Biochemist: The target is fructose-bisphosphate aldolase, possibly just one domain of it, and the binder is an 88-residue minibinder.

Target sequence: MNTQDLSERFIPMTPIASDGPVLFVDSQAPLMDLHACASERLLTALDYLNLMACTTLRDTSDKDMGTVTNTARLLLQDVRDVLGVIETRAFSK

Starting binder: SKSLEEVLKEKLSKEEYKKLMKFFKAAKKFLKNLKKQGNEELFNEVTESVTLNAVFSLAEKLDPKELKKLYKNAEKEVYEIIFGGDDN

This is the structural model for those sequences.
């Protein structure tokens, strides 16, 4: 059995809240799809954080602000993981 | 040779370029707030991600050698696109 081929294609994303990886990036997906995945998440995170920074939130708590920050961190981590796969693929050959 | 900004303008469609410029504008706004807050770690992380996103918008439009050449100086050039336009 050649499990090395499967692990080379599906690259683990950074685990959040788990001991090991659960989410994987298909490193053989079209470059355009990988880039769109990362780009849309990054723009969404930036727009979301800019909205929060410019908005006075009524009745917010420290826990609510932590939720805003954590939402963005999840997106930014996904962005970094996917861009890293693109970087490896673009420059490893 | 051509700068990253010149290549982006030349190689991207008008729609792609417009979207990328919206992206740089959103990044500028956010990075200015991070700089005021002194959050250097997140500033650097976002700057790197913004840079890679811009470079890899060209991944299927340039051969790998040309892309690698742009990549080497890309963070500095993206920083200039975002913050340096007023100093010209």
């Amino acid at each position: 059995m050649n499990t090395q081929d499967l692990s080379e294609r599906f690259i683990p994303m950074t685990p959040i809240a788990s001991d090991g990886p659960v989410l994987f990036v298909d490193s053989q997906a079209p470059l355009m799809d990988l880039h769109a995945c990362a780009s849309e998440r990054l723009l969404t995170a930036l727009d979301y954080l800019n909205l929060m920074a410019c908005t006075t939130l009524r009745d917010t708590s420290d826990k609510d602000m932590g939720t805003v920050t954590n939402t963005a961190r999840l997106l930014l981590q996904d962005v970094r993981d996917v861009l890293g796969v693109i970087e490896t693929r673009a420059f490893s050959k | 040779s051509k700068s990253l900004e010149e290549v982006l303008k030349e190689k991207l469609s008008k729609e792609e370029y417009k979207k990328l410029m919206k992206f740089f504008k959103a990044a500028k706004k956010f990075l200015k707030n991070l700089k005021k807050q002194g959050n250097e770690e997140l500033f650097n992380e976002v700057t790197e991600s913004v840079t890679l996103n811009a470079v890899f918008s060209l991944a299927e439009k340039l051969d790998p050698k040309e892309l690698k050449k742009l990549y080497k100086n890309a963070e500095k050039e993206v920083y200039e696109i975002i913050f340096g336009g007023d100093d010209n």

What is the site like?

Structural biologist: It is almost entirely helical, with hydrophobic side chains interspersed among polar and charged ones. All the structures and binding changes here are computed, not measured.

Biochemist: The first step puts lysine in place of the binder's Phe56, which rests on target Ile86, Glu87 and Phe91, and tyrosine in place of Ala59, which grazes target Leu31. Is that expected to increase affinity?

Structural biologist: No, a large decrease is expected, and the binder can no longer be placed reliably. Trading an aromatic ring for a charge against hydrophobic residues is a plausible cause, though the tyrosine may contribute.

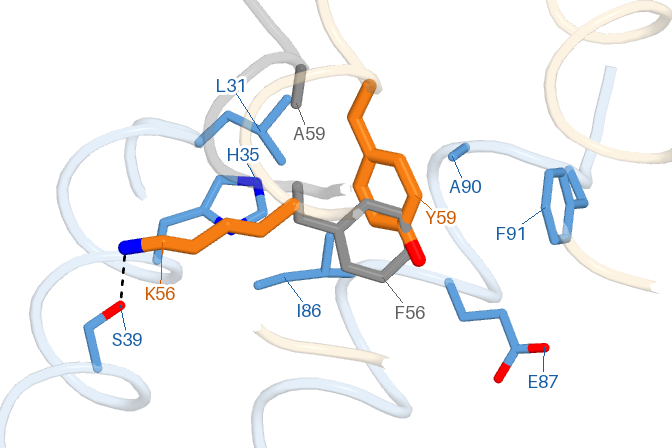
Lysine in place of Phe56 and tyrosine in place of Ala59, with old side chains gray, new ones orange, and target residues including Leu31, Ile86 and Phe91 blue. Each close-up shows one of several predicted models, with close polar atoms joined by dashes; a bond that most other predictions lack is treated as absent in the text.

Biochemist: Binder Leu67 also lies against target Phe91. Is binding better with phenylalanine in its place?

Structural biologist: It's predicted to be far worse than the start. The ring only brushes target Ala90 and Phe91, while binder Phe56 loses Phe91 and binder Ser57 loses its backbone hydrogen bond to target His35. The rigid ring probably fits poorly and unsettles its neighbors.

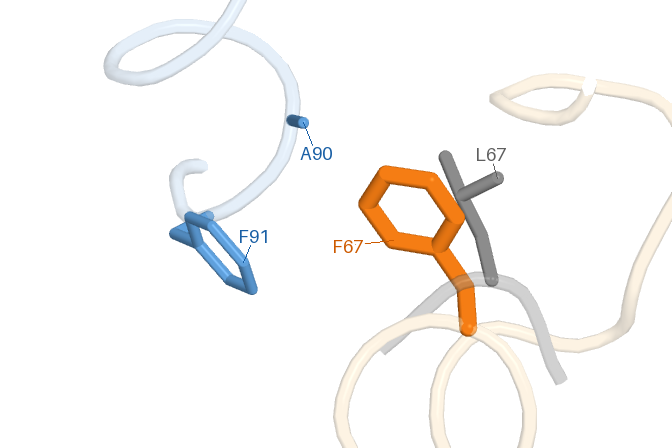
Phenylalanine in place of Leu67, beside target Ala90 and Phe91.

Biochemist: I'm tempted to drop serine in place of Ala26 with tyrosine in place of Lys29. Both original residues, on helix 2, contact target Asn50. Would I miss a better binder?

Structural biologist: No, predicted binding is about the same. Serine adds a hydrogen bond to target Asp47 and tyrosine reaches target Cys54, apparently without net benefit.

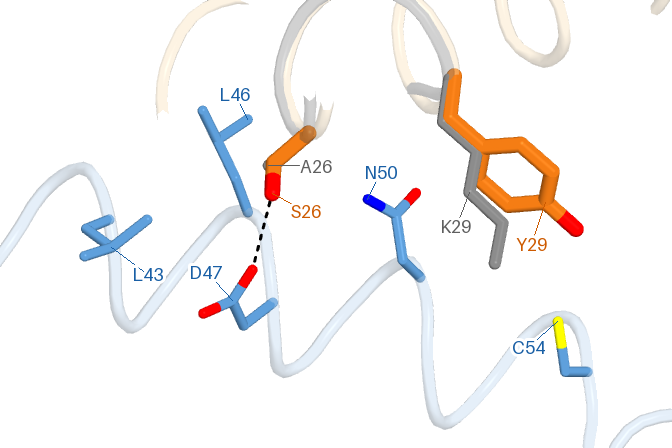
Serine in place of Ala26 and tyrosine in place of Lys29, near target Asp47, Asn50 and Cys54.

Biochemist: Binder Asn53 hydrogen-bonds to target His35 and Ser39, and binder Tyr71 to target Glu87. Say whether aspartate in place of Asn53, with phenylalanine in place of Tyr71, hurts or helps.

Structural biologist: It hurts, in the model. Aspartate keeps those hydrogen bonds, but phenylalanine lacks the hydroxyl that reaches Glu87. The cost could come from that loss or from partly burying a charge against target Leu42.

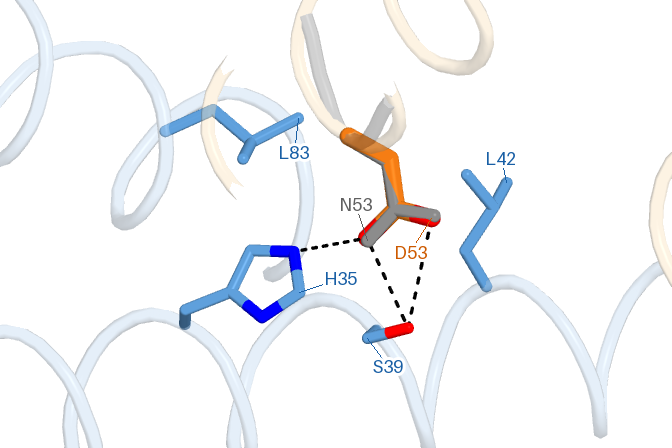
Aspartate in place of Asn53, with target His35, Ser39 and Leu42.

Biochemist: Take aspartate in place of Glu45, which forms a salt bridge with target Arg80, and tyrosine in place of Phe56, against target Ile86 and Phe91. Is the effect on affinity positive, negative or null?

Structural biologist: Negative, as computed. Aspartate pairs with target Arg73 and Arg80, and tyrosine adds target Leu83, but binder Tyr71 loses its hydrogen bond to target Glu87. The new hydroxyl may be awkward there, although the mutations aren't separated.

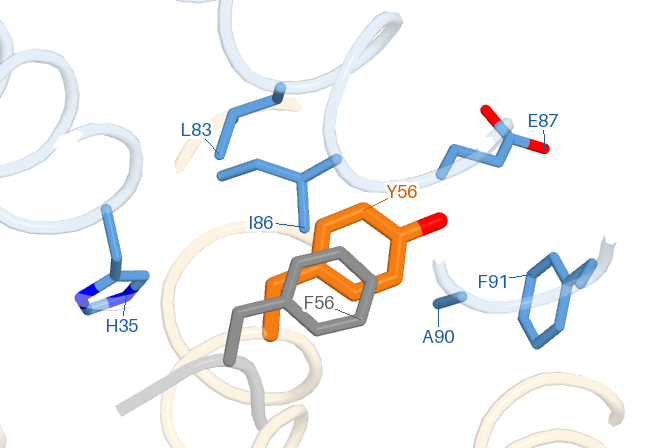
Tyrosine in place of Phe56, among target Leu83, Ile86, Glu87 and Phe91.

Biochemist: In what direction would binding move with glutamine in place of both Lys29, on target Asn50, and Asn53, bonded to target His35 and Ser39?

Structural biologist: Downward, by prediction. Those contacts survive, so they don't explain it. Perhaps the longer side chain at 53 makes the same bonds under strain.

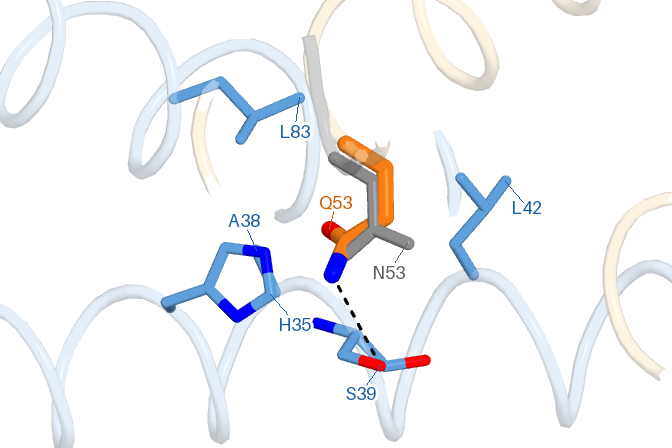
Glutamine in place of Asn53, near target His35 and Ser39.

Biochemist: Should affinity increase with histidine in place of Lys29 and aspartate in place of Glu45, the partners of target Asn50 and Arg80?

Structural biologist: No change is expected. Both keep their partners. Since the shorter acid seems tolerated, suspicion for the earlier decline falls more on tyrosine at 56.

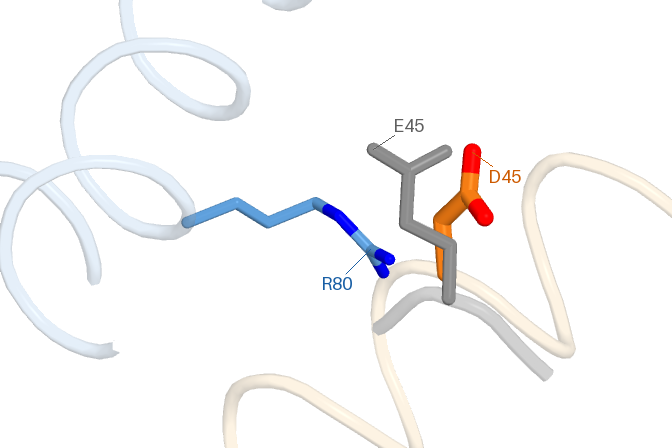
Aspartate in place of Glu45, with target Arg80.

Biochemist: Next is arginine in place of Lys29, on target Asn50, and alanine in place of Val50, which skims target Leu42 and Leu46. Is binding better, or not?

Structural biologist: Not better; it's modelled as unchanged. Arginine still meets Asn50 and alanine grazes Leu42, suggesting that neither original side chain is critical.

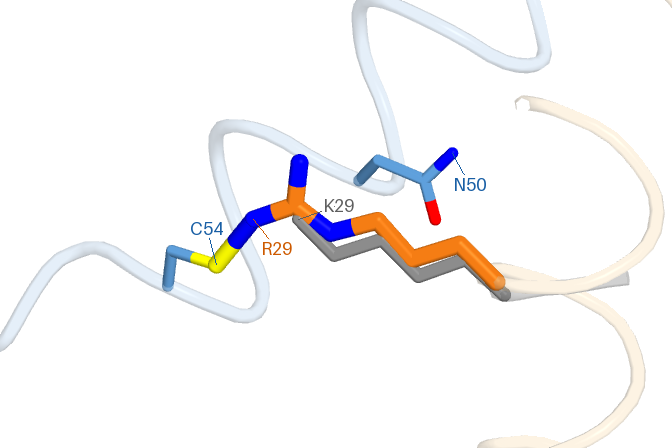
Arginine in place of Lys29, near target Asn50 and Cys54.

Biochemist: Ser49, on binder helix 3, touches target Leu42. If I drop tryptophan in place of Ser49, do I miss a better binder?

Structural biologist: No, drop it; predicted binding falls steeply. Tryptophan reaches target Leu76, Arg80 and Leu83 but gives up Leu42, and is probably too bulky to settle between the helices. The start remains the running best.

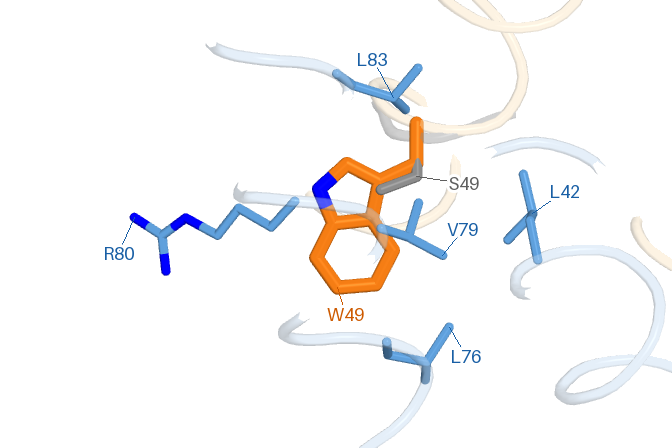
Tryptophan in place of Ser49, with target Leu42, Leu76, Arg80 and Leu83.

Biochemist: Does leucine in place of Ser49, at that same contact with target Leu42, hurt or help?

Structural biologist: It helps, by prediction, and becomes the running best. Leucine keeps Leu42 and adds target Leu76, Val79 and Arg80, while binder Glu48 gains a salt bridge to Arg80. It seems to fill a hydrophobic hollow that serine underfills and tryptophan overcrowds.

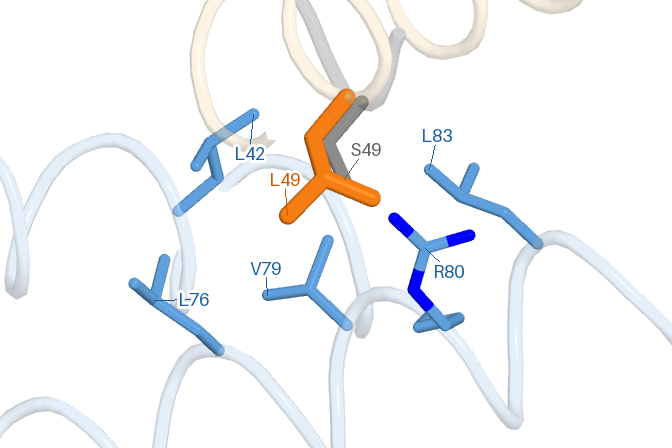
Leucine in place of Ser49, with target Leu42, Leu76, Val79 and Arg80.

Biochemist: On that design, consider tryptophan in place of Glu48, now paired with target Arg80, and glutamate in place of Val50, just within reach of target Leu42 and Leu46. Positive, negative or null?

Structural biologist: The computed effect is negative. Tryptophan finds no lasting contact, and glutamate lies against Leu42. Losing the salt bridge and pressing a charge onto a hydrophobic residue could each be costly.

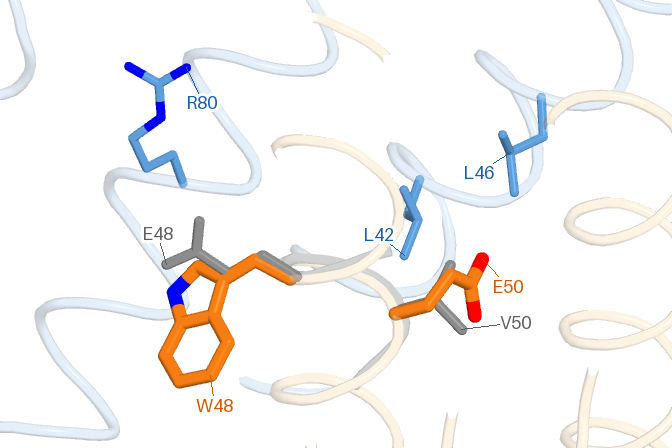
Glutamate in place of Val50 and tryptophan in place of Glu48, near target Leu42, Leu46 and Arg80.

Biochemist: Binder Phe30 covers target Leu46, Leu49 and Asn50, and binder Leu52 touches target Leu83. Which way would binding move with methionine in place of Phe30 and lysine in place of Leu52?

Structural biologist: Upward in the model, so both join the running best. Methionine keeps the ring's contacts, and lysine forms a salt bridge with target Glu87, despite sitting near the positive target Arg80. Either the more flexible side chain at 30 or the new charge pair might be responsible.

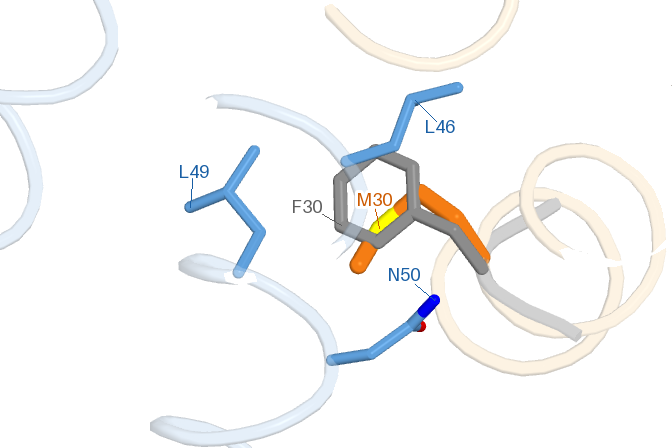
Methionine in place of Phe30, with target Leu46, Leu49 and Asn50.

Biochemist: Binder Lys19 forms a salt bridge with target Glu40. Is alanine in its place expected to increase affinity?

Structural biologist: No, it's expected to stay about level. Alanine makes no persistent contact. Competition from water may leave that bridge worth little.

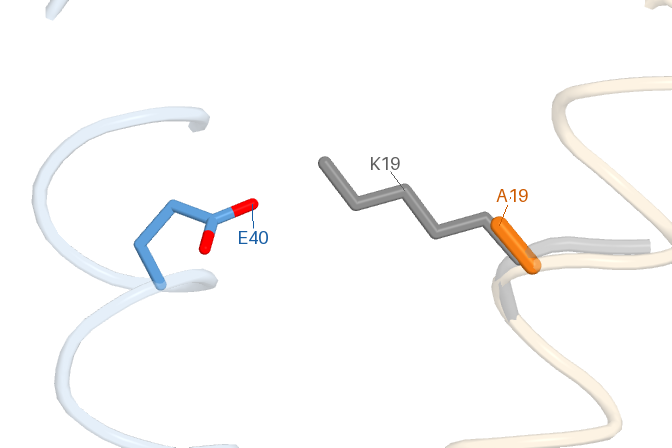
Alanine in place of Lys19, with target Glu40.

Biochemist: Pro64, on binder helix 4, rests on target Phe91 and Lys93. Is binding better with glutamine in its place?

Structural biologist: It's predicted to match the running best. Glutamine adds hydrogen bonds to the backbone of target Ala90, Phe91 and Ser92, but these may only replace bonds to water at the chain's end.

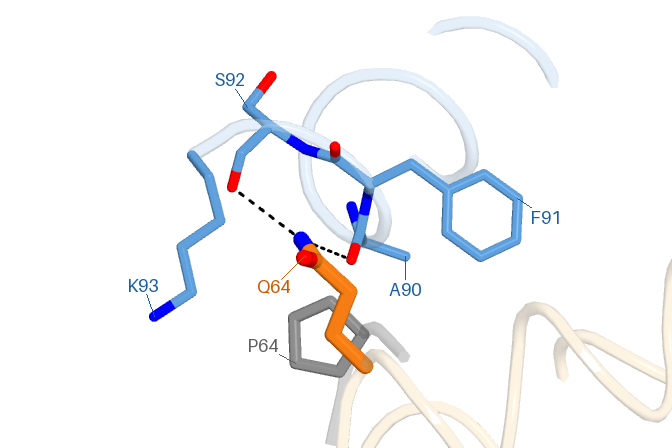
Glutamine in place of Pro64, beside target Ala90, Phe91, Ser92 and Lys93.

Biochemist: Binder Leu49 contacts target Leu42, Leu76, Val79 and Arg80, and binder Tyr71 contacts target Phe91. Would skipping tryptophan in place of both mean missing a better binder?

Structural biologist: No, skip it; modelled binding is far worse. Position 71 keeps Phe91, but position 49 loses Val79 and Arg80. That fits the earlier suggestion of overcrowding, though either tryptophan could contribute.

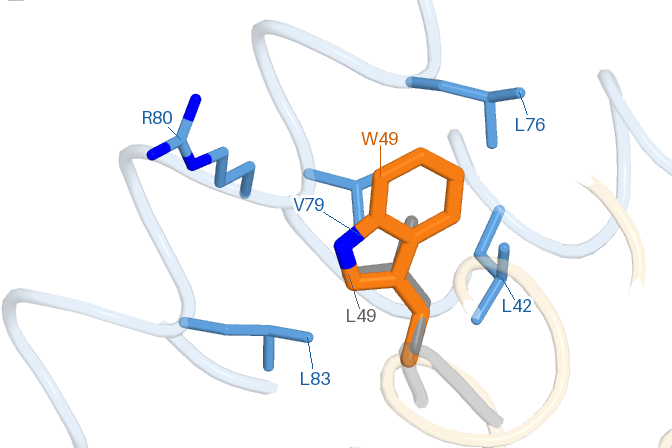
Tryptophan in place of binder Leu49, with target Leu42, Leu76, Val79 and Arg80.

Biochemist: Binder Phe23 lies on target Ser39, Leu42 and Leu43, and binder Met30 on target Leu46, Leu49 and Asn50. Does isoleucine in place of Phe23, with alanine in place of Met30, hurt or help?

Structural biologist: It's predicted to help, and both are carried forward. Isoleucine keeps the same partners, while alanine retains only a backbone hydrogen bond to Asn50. The binder's Leu42 now reaches target Leu49 and Arg73, and binder Val50 takes over from binder Leu49 against target Leu42. Smaller side chains may let the helices settle differently, but neither mutation can be credited alone.

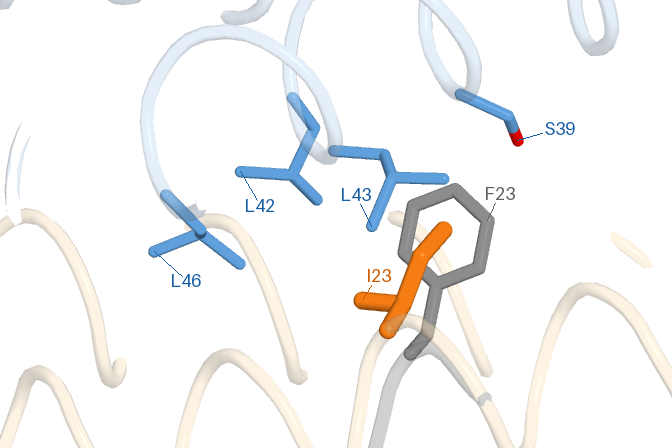
Isoleucine in place of Phe23, with target Ser39, Leu42, Leu43 and Leu46.

Biochemist: Now alanine in place of Lys52, between target Arg80 and Glu87, and arginine in place of Lys68, on target Phe91. Is the effect positive, negative or null?

Structural biologist: Null, as computed. Alanine just grazes target Leu83, and arginine keeps Phe91. Losing the attraction to Glu87 may be offset by relieving the repulsion from Arg80.

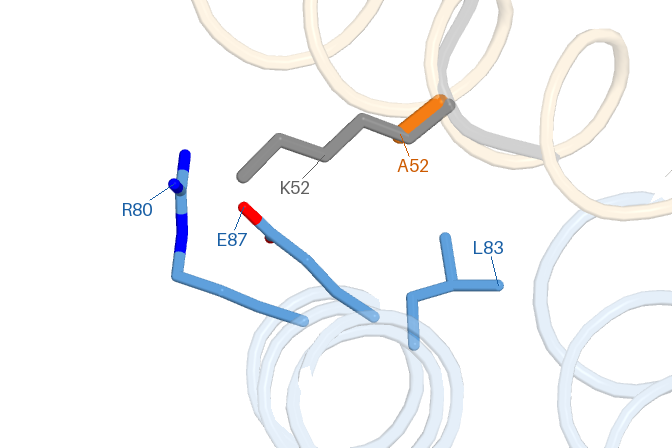
Alanine in place of Lys52, near target Arg80, Leu83 and Glu87.

Biochemist: In what direction, if any, would arginine in place of Leu67, on target Phe91, move binding?

Structural biologist: Predicted binding stays put. Arginine lies along target Ala90 and Phe91 and hydrogen-bonds to the Ala90 backbone, while nearby contacts are both gained and lost. Its flexible chain probably adapts where phenylalanine's ring cannot.

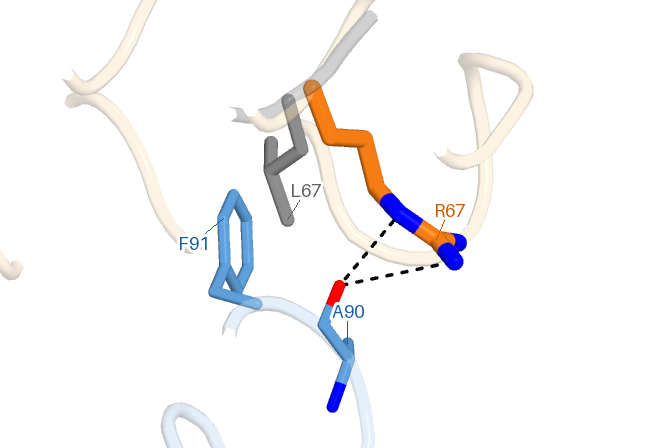
Arginine in place of Leu67, beside target Ala90 and Phe91.

Biochemist: Which design is best overall?

Structural biologist: The one with isoleucine in place of Phe23, alanine in place of Phe30, leucine in place of Ser49 and lysine in place of Leu52. It is predicted to bind far better than the start, with a confidently modelled interface.

Its sequence: SKSLEEVLKEKLSKEEYKKLMKIFKAAKKALKNLKKQGNEELFNEVTELVTKNAVFSLAEKLDPKELKKLYKNAEKEVYEIIFGGDDN

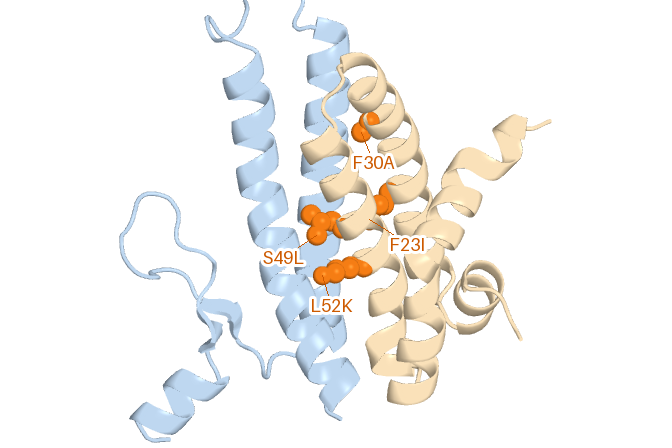
The whole final complex, with the target pale blue, the binder pale orange, and side chains that differ from the start as orange spheres.

Biochemist: So what does this target want from a binder?

Structural biologist: The predictions most clearly favor a medium-sized aliphatic side chain, leucine, at binder position 49, facing target Leu76 and Val79. From paired mutations, and so less certainly, they favor Asn53 against target His35 and Ser39, Phe56 against target Ile86 and Phe91, acids at 45 and 48 near target Arg80, and the smaller Ile23 and Ala30 on helix 2. Binder positions 19, 29, 52, 64 and 68 look tolerant, and 67 accepts leucine or arginine.

They disfavor tryptophan at 49 and phenylalanine at 67, and probably charges against hydrophobic surface at 50, 53 or 56. Extra hydrogen bonds at the edges bring no predicted gain; matching each side chain's size to the available space appears to matter more.